Q: What chemical problem does this site pose for a binder?

A: The target, the sulfur carrier subunit of bacterial molybdopterin synthase, presents aromatic and aliphatic side chains close to acidic and basic ones. A binder has to cover the greasy patches without stranding the neighboring charges, which lose water as the surfaces meet. All structures and binding effects here are computed, not measured.

Q: The target sequence is: MKIKVKGYFNFKEAFRNLGISEIEMAGGTVIGLFDDLFDRFGEEVTDLIYDSRTNRVRGDIRILLNGRHIVHLPKGLDTELKEGDEVALFPPVAGG

The starting design, an 82-residue minibinder, is: MPPPEMVLLLVAPDGSEIAVLREGRRYTFYVEAGEEKYLVTALLERGRFRRIRVRLVKGRRSPADRRIFLRLLREAMRRLRQ

Folding the sequences together gives this model.
Amino acid sequence: MKIKVKGYFNFKEAFRNLGISEIEMAGGTVIGLFDDLFDRFGEEVTDLIYDSRTNRVRGDIRILLNGRHIVHLPKGLDTELKEGDEVALFPPVAGG
Amino acid sequence: MPPPEMVLLLVAPDGSEIAVLREGRRYTFYVEAGEEKYLVTALLERGRFRRIRVRLVKGRRSPADRRIFLRLLREAMRRLRQ
Repeated sequence: MKIKVKGYFNFKEAFRNLGISEIEMAGGTVIGLFDDLFDRFGEEVTDLIYDSRTNRVRGDIRILLNGRHIVHLPKGLDTELKEGDEVALFPPVAGG
Repeated sequence: MPPPEMVLLLVAPDGSEIAVLREGRRYTFYVEAGEEKYLVTALLERGRFRRIRVRLVKGRRSPADRRIFLRLLREAMRRLRQ
């Protein structure tokens, strides 16, 4: 299945520089997509998405699935993706 | 506070774009205008945007890019007001 990946500001620059716009996956979750990006692209993607001290997804970025923030979804980052889903990443608002 | 939700995406022919997230009455505009990045926050109250704050996050204050930014912001606000 094909998953659209979109970023804004620093995410947009990184994804453009790495040629990231769609990811072909056999299946998986939002967190699985991030793991796949890490496996393919290394630290350039990992530092944007993961906190390197905790190895958890950063709490200060915004992650939307099809326009809805992950906290709207019962399974959050464990939400299963389907064909044509779009995952969008936004930087922190408060200047963090 | 309700979690953010994307309520508008406009893309210009030159690749400039504006994405708008809403949290209750608070709106955040992520604007990519040419090589410049603007972050705008505002409150929507009684059909009007108030407490509009604009921050140039990246760029060299190009007049051309600023014109693109203003055009995108005005159009987005117009659509969101109805």

What does the replacement P3V do?

A: Predicted affinity stays about the same, so the starting design is kept. Pro3, in the binder's N-terminal loop, rests against the target's Val71 and His72 and makes a backbone hydrogen bond to His72. Valine, also small and nonpolar, keeps the packing but not that bond.

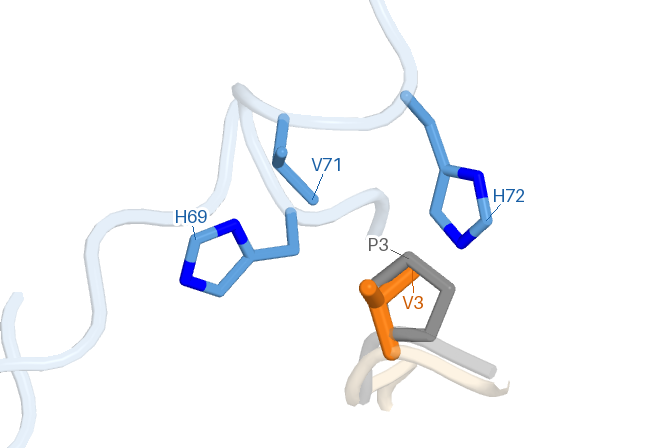
P3V beside the target's His69, Val71 and His72, with the old side chain gray, the new one orange and target residues blue. Here and below, any dashes link polar atoms that lie close in one sampled model; the text counts only contacts that most of the models share.

Q: How does Y38R fare?

A: It performs on a par with the start in silico and is not kept. Tyrosine and arginine alike only graze the target's Phe9 from this spot on the binder's fourth strand. A backbone hydrogen bond appears between binder Pro4 and target His69, with no evident benefit.

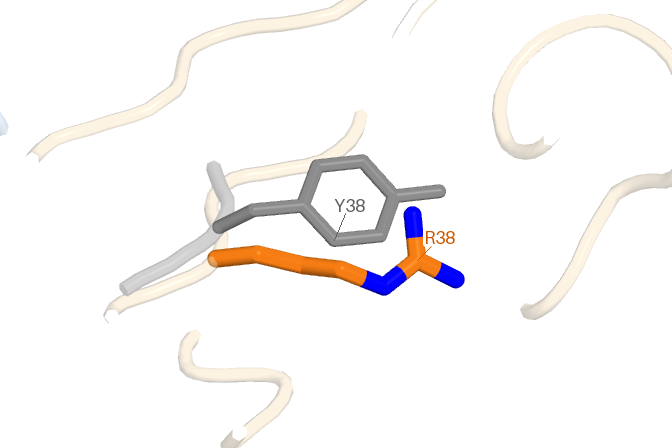
Y38R, with no target residue near enough to be drawn.

Q: What about K58Y?

A: It is expected neither to help nor to hurt, and lysine stays. Lys58, on the sixth strand, forms a salt bridge with the target's Glu13, whereas tyrosine finds no lasting partner. That ion pair therefore seems dispensable in this design.

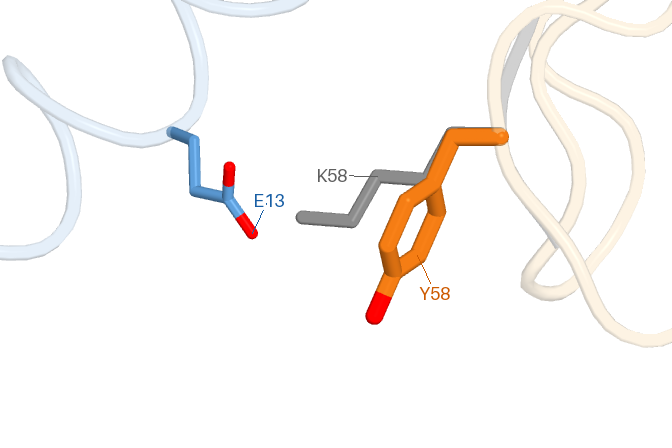
K58Y and the target's Glu13.

Q: And E23K?

A: Predicted affinity decreases, so the replacement is dropped. Glu23, on the second strand, pairs with the target's Arg62, and lysine makes no stable contact. Reversing the charge probably costs an attraction and leaves a cation near a basic patch.

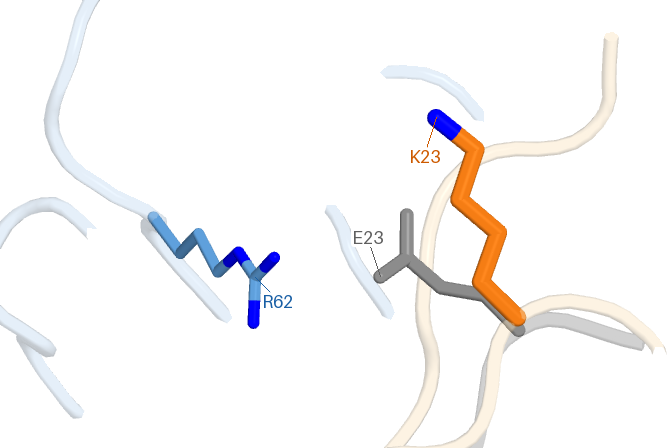
E23K and the target's Arg62.

Q: What happens with L21Y?

A: Predicted affinity is essentially unchanged, and leucine is retained. Leu21, also on the second strand, lies against the target's Phe90, while the longer tyrosine reaches its Arg62, Leu64 and His69 instead. The binder's N-terminal segment loses packing with the target's Val71 and His72 but gains backbone hydrogen bonds to Gly67 and Arg68. Gains and losses may cancel.

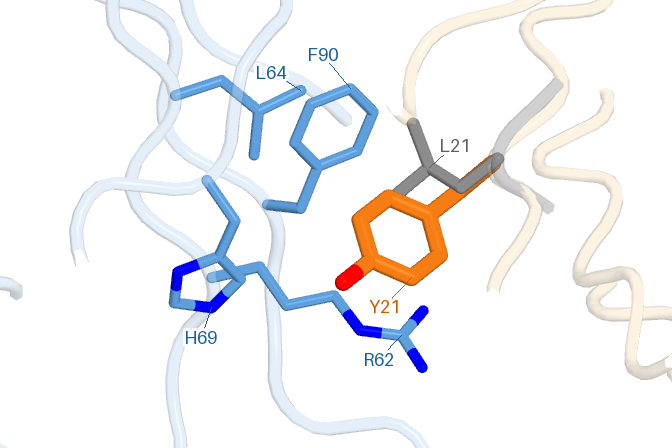
L21Y among the target's Arg62, Leu64, His69 and Phe90.

Q: What does Y30N do?

A: It underperforms badly in silico and is discarded. Tyr30, on the third strand, nestles against the target's Phe9, Phe90 and Pro91 and hydrogen-bonds to its Arg62. With asparagine, no reliable bound arrangement emerges, so there are no new contacts to inspect. A short amide presumably cannot fill the space of a phenol ring.

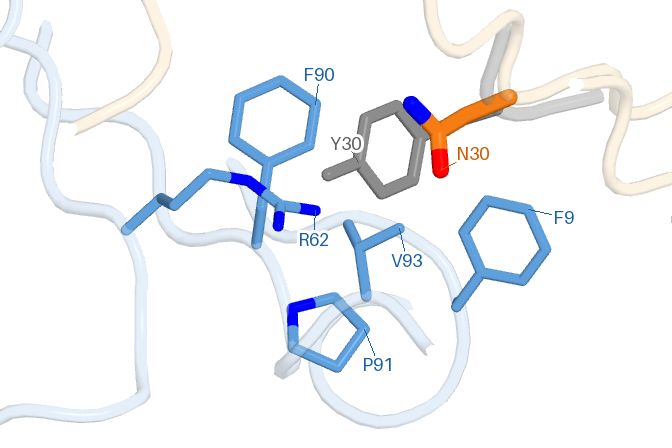
Y30N with the target's Phe9, Arg62, Phe90, Pro91 and Val93.

Q: How about L21D?

A: This is expected to hurt greatly, and the start remains the best design so far. The binder's placement becomes too uncertain to read contacts from. Leucine's partner is the target's Phe90, and a carboxylate beside that ring would probably shed water with little in return.

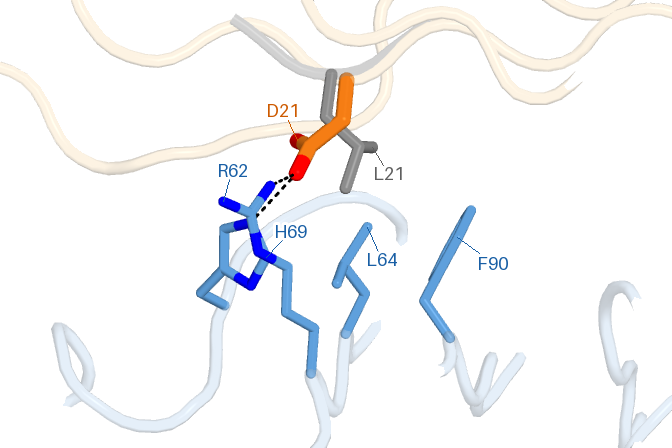
L21D near the target's Arg62, Leu64, His69 and Phe90.

Q: What comes of E5D/K37Y?

A: Predicted affinity increases, making this the best design so far. Glu5, on the first strand, only brushes the target's Gly67, but Asp5 lies along its Arg68 and hydrogen-bonds to His72 and the backbone of His69. On the fourth strand, Tyr37 touches the target's Phe9 and Glu13 as Lys37 does, with a hydrogen bond to Glu13 in place of the salt bridge.

Elsewhere, binder Glu17 engages target Tyr8 and binder Val57 meets target Phe9, while the binder's Pro3 and Pro4 lose some packing. Since the replacements arrive together, neither can take the credit alone.

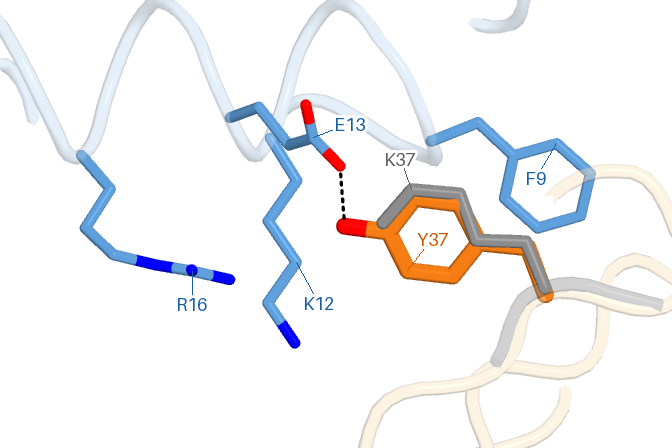
K37Y with the target's Phe9, Lys12, Glu13 and Arg16.

Q: What does P3V do in this background?

A: It outperforms the best design so far in silico and is carried forward. Here Pro3 hardly reaches the target's His72, whereas valine lies against His69, Val71 and His72 and makes a backbone hydrogen bond to His72. In the first step proline already holds much of this site, so valine may now be restoring a lost grip. A replacement's value can depend on its neighbors.

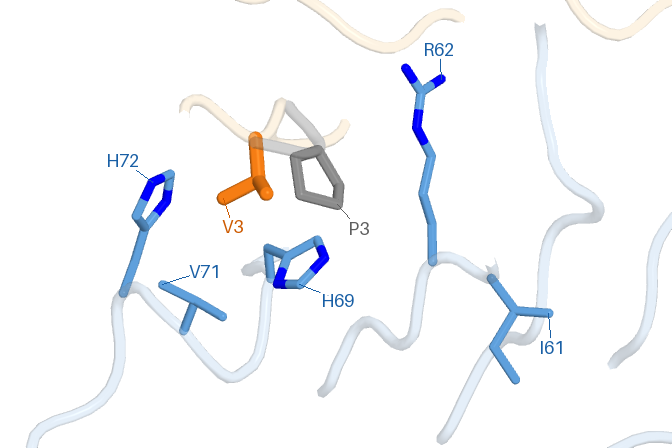
P3V with the target's Ile61, Arg62, His69, Val71 and His72.

Q: How does E17I/Y30F turn out?

A: Predicted affinity decreases sharply, and neither replacement is kept. Glu17, on the second strand, has a salt bridge to the target's Lys6 and a hydrogen bond to its Tyr8; isoleucine makes neither and only skims the surface. Phe30 preserves the ring's packing but has no hydroxyl for the target's Arg62. The binder's Val3 and Val57 lose contacts too. Lost polar bonds are a plausible cause, though the blame cannot be divided between the positions.

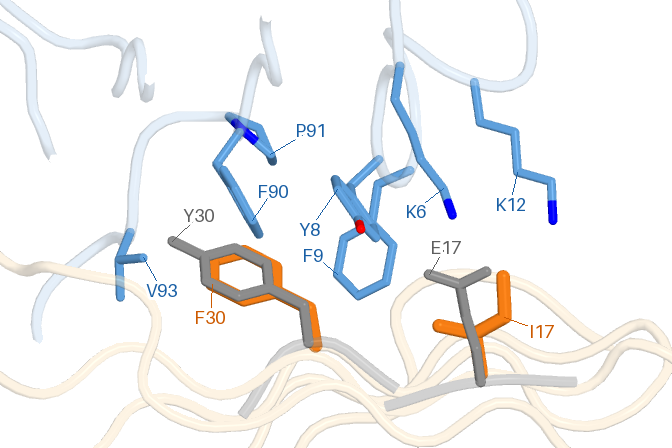
E17I/Y30F with the target's Lys6, Tyr8, Phe9, Lys12, Phe90, Pro91 and Val93.

Q: And Y30L?

A: It is expected to hurt substantially, so tyrosine stays. Leucine still touches the target's Phe9, Phe90 and Pro91, but the bond to Arg62 is gone. The binder's Glu17, Ala19 and Leu39 also lose contacts, with target Tyr8, Phe90 and Phe9 respectively. Taken with the asparagine and phenylalanine variants, this suggests that the site favors a large ring with a polar tip.

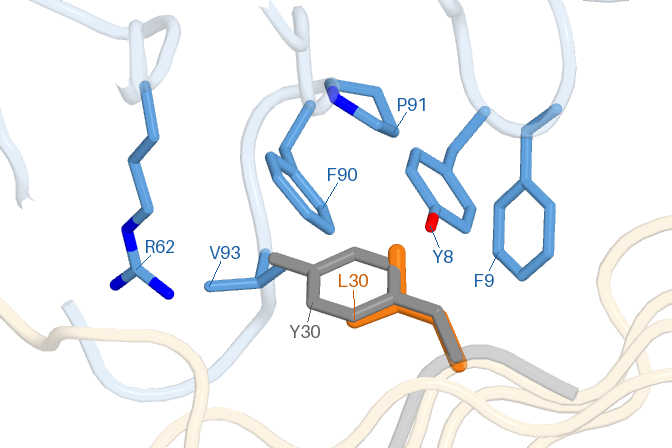
Y30L with the target's Tyr8, Phe9, Arg62, Phe90, Pro91 and Val93.

Q: What is the effect of Y37M?

A: A large decrease in predicted affinity rules it out. Methionine still lies against the target's Phe9 and Glu13, but loses tyrosine's hydrogen bond to Glu13. Covering a carboxylate without offering it a donor is probably costly, and a flexible chain may also suit Phe9 less than a ring does.

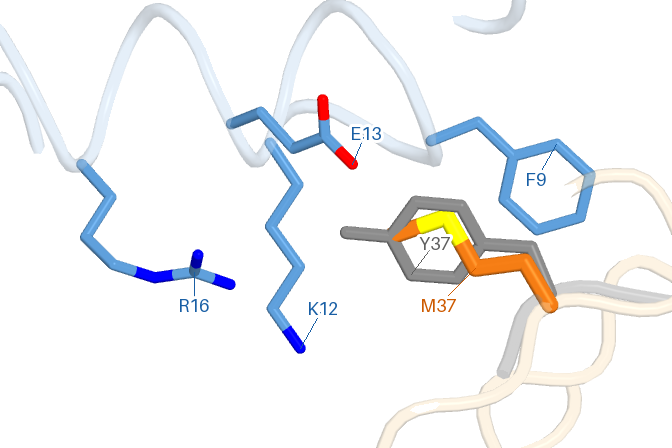
Y37M with the target's Phe9, Lys12, Glu13 and Arg16.

Q: And Y37I?

A: It underperforms by a wide margin in silico and is set aside. The shorter, branched side chain touches the target's Phe9 but not Glu13, and binder Val57 slips off Phe9. Lysine and tyrosine can both donate a hydrogen bond to Glu13, which may be what methionine and isoleucine are missing.

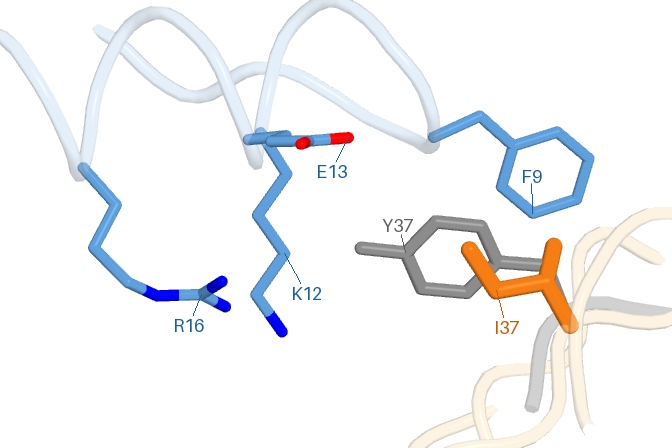
Y37I with the target's Phe9, Lys12, Glu13 and Arg16.

Q: What does T28I do?

A: Predicted affinity decreases, and threonine is kept. Both side chains touch the target's Val93 from the third strand, so the cause may be indirect. Binder Tyr30 switches its hydrogen bond from the target's Arg62 to the backbone of Pro91, and binder Arg26 comes close to Arg62, where the like charges should repel.

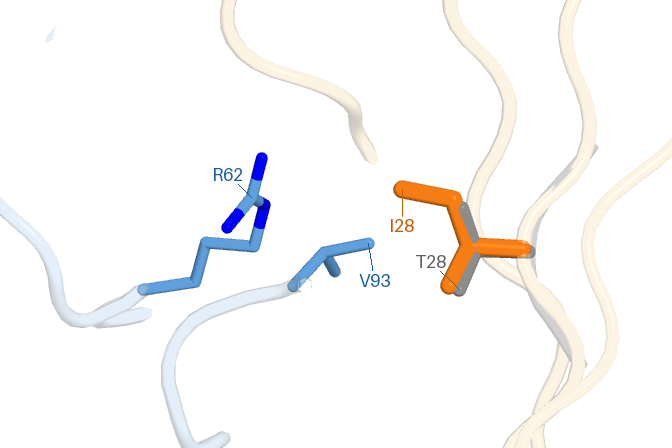
T28I with the target's Arg62 and Val93.

Q: What about E32R/R55Q?

A: The pair is expected to hurt severely and is not adopted. Glu32, on the third strand, lies against the target's Phe9, hydrogen-bonds to its backbone and forms a salt bridge with Lys12. Arginine keeps only some packing with Lys12 and brings a positive charge near the target's Arg16. Binder Glu17 picks up Lys12 but loses its bond to Tyr8, and binder Val57 leaves Phe9.

Position 55, on the sixth strand, has no persistent target contact with either side chain. The charge reversal is thus the likelier cause, although this step does not isolate it.

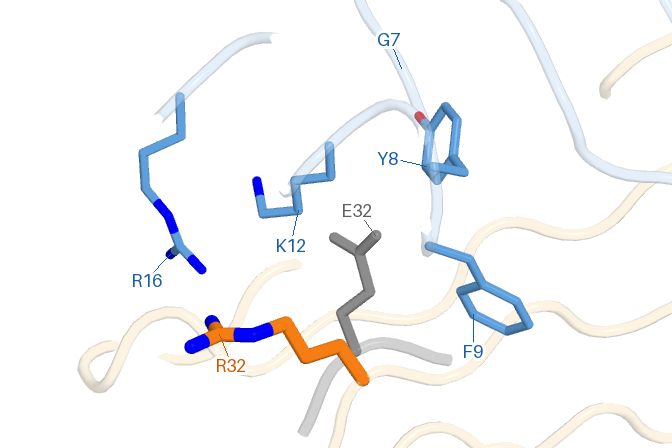
E32R with the target's Gly7, Tyr8, Phe9, Lys12 and Arg16.

Q: How does L39V do?

A: Predicted affinity decreases steeply, so leucine remains. From the fourth strand, Leu39 spans the target's Phe9 and Val93, while valine, a carbon shorter, reaches only Phe9. A gap in the nonpolar packing may be responsible, though the visible change is small for so large an effect.

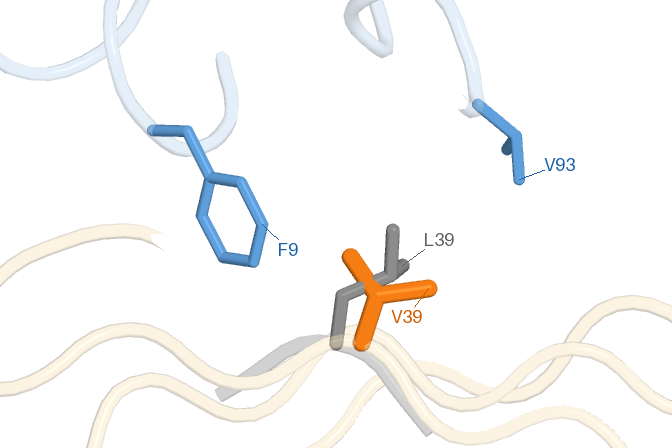
L39V with the target's Phe9 and Val93.

Q: What happens with L21M?

A: It underperforms in silico and is dropped. Methionine keeps leucine's contact with the target's Phe90 and adds Arg62 and Leu64. However, binder Val3 lets go of target His72, and binder Met6 loses its backbone hydrogen bond to target Gly67. Like tyrosine, this longer side chain seems to disturb the N-terminal segment, but here no new bonds compensate.

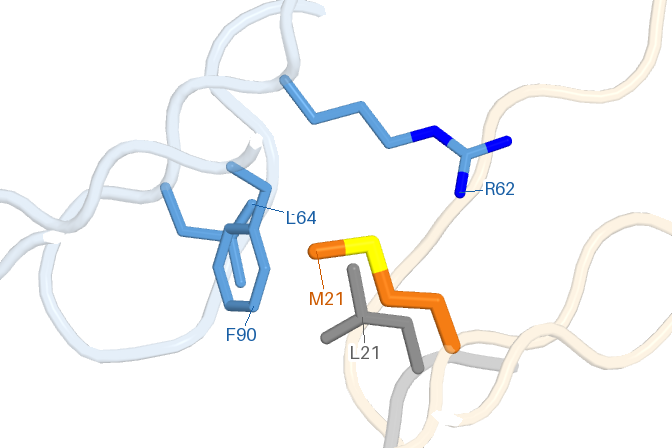
L21M with the target's Arg62, Leu64 and Phe90.

Q: And P4L?

A: It is expected to help and is carried forward. Pro4, in the N-terminal loop, touches only the target's Arg62. Leucine adds packing against His69, a backbone-to-backbone hydrogen bond with it, and a backbone bond to His72. Unlike proline, it has an amide hydrogen to donate, which may let the loop settle along the target.

Binder Val3 gives up its contacts with target His69 and Val71 and its bond to His72, but meets Arg68. Meanwhile binder Pro2 bonds to target His72, and binder Glu17 pairs with target Lys12.

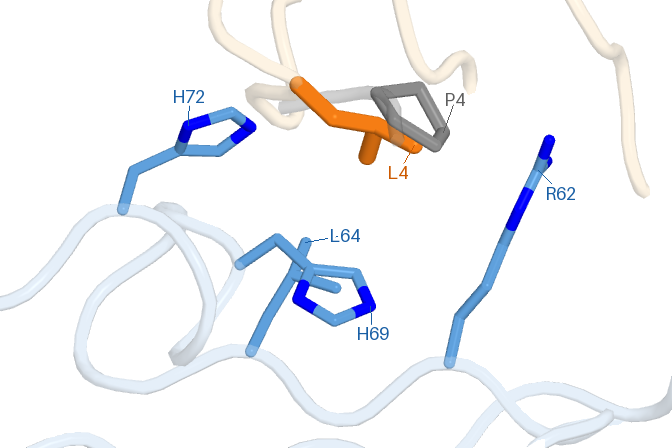
P4L with the target's Arg62, Leu64, His69 and His72.

Q: Which design is the best overall?

A: The one carrying P3V/P4L/E5D/K37Y. Its predicted affinity is far above that of the start, and its interface is modelled with confidence.

Its sequence is: MPVLDMVLLLVAPDGSEIAVLREGRRYTFYVEAGEEYYLVTALLERGRFRRIRVRLVKGRRSPADRRIFLRLLREAMRRLRQ

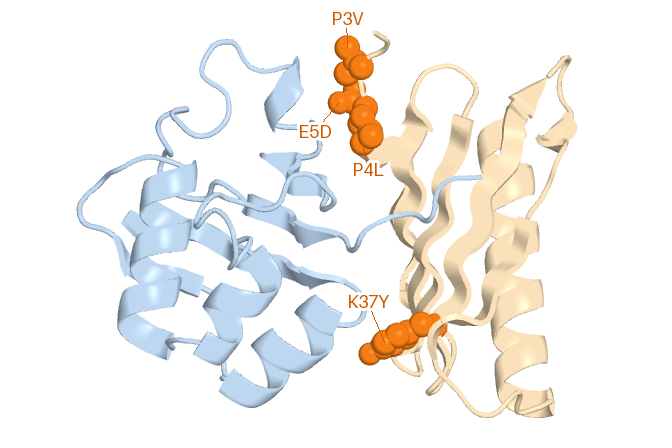
The whole final complex, with the target pale blue, the binder pale orange and side chains that differ from the start as orange spheres.

Q: What does this target want from a binder?

A: The predictions favor a well-filled nonpolar center over the target's Phe9, Phe90, Pro91 and Val93. Binder Tyr30 supplies a ring there and a hydroxyl for target Arg62, with leucines at 21 and 39 alongside and Thr28 preferred to isoleucine.

Around that center, they favor polar partners: Tyr37 for the target's Glu13, Glu23 near its Arg62 and, judging from paired replacements, Glu17 and Glu32 facing its Lys6 and Lys12. At the N-terminus, Val3, Leu4 and Asp5 follow the target's Arg68, His69 and His72, helped by backbone hydrogen bonds. Binder positions 38 and 58 appear more tolerant.

The predictions argue against shrinking binder residues 30 or 39, putting a carboxylate at 21, leaving a purely nonpolar side chain at 37, or pointing positive charges at the target's arginines and lysines.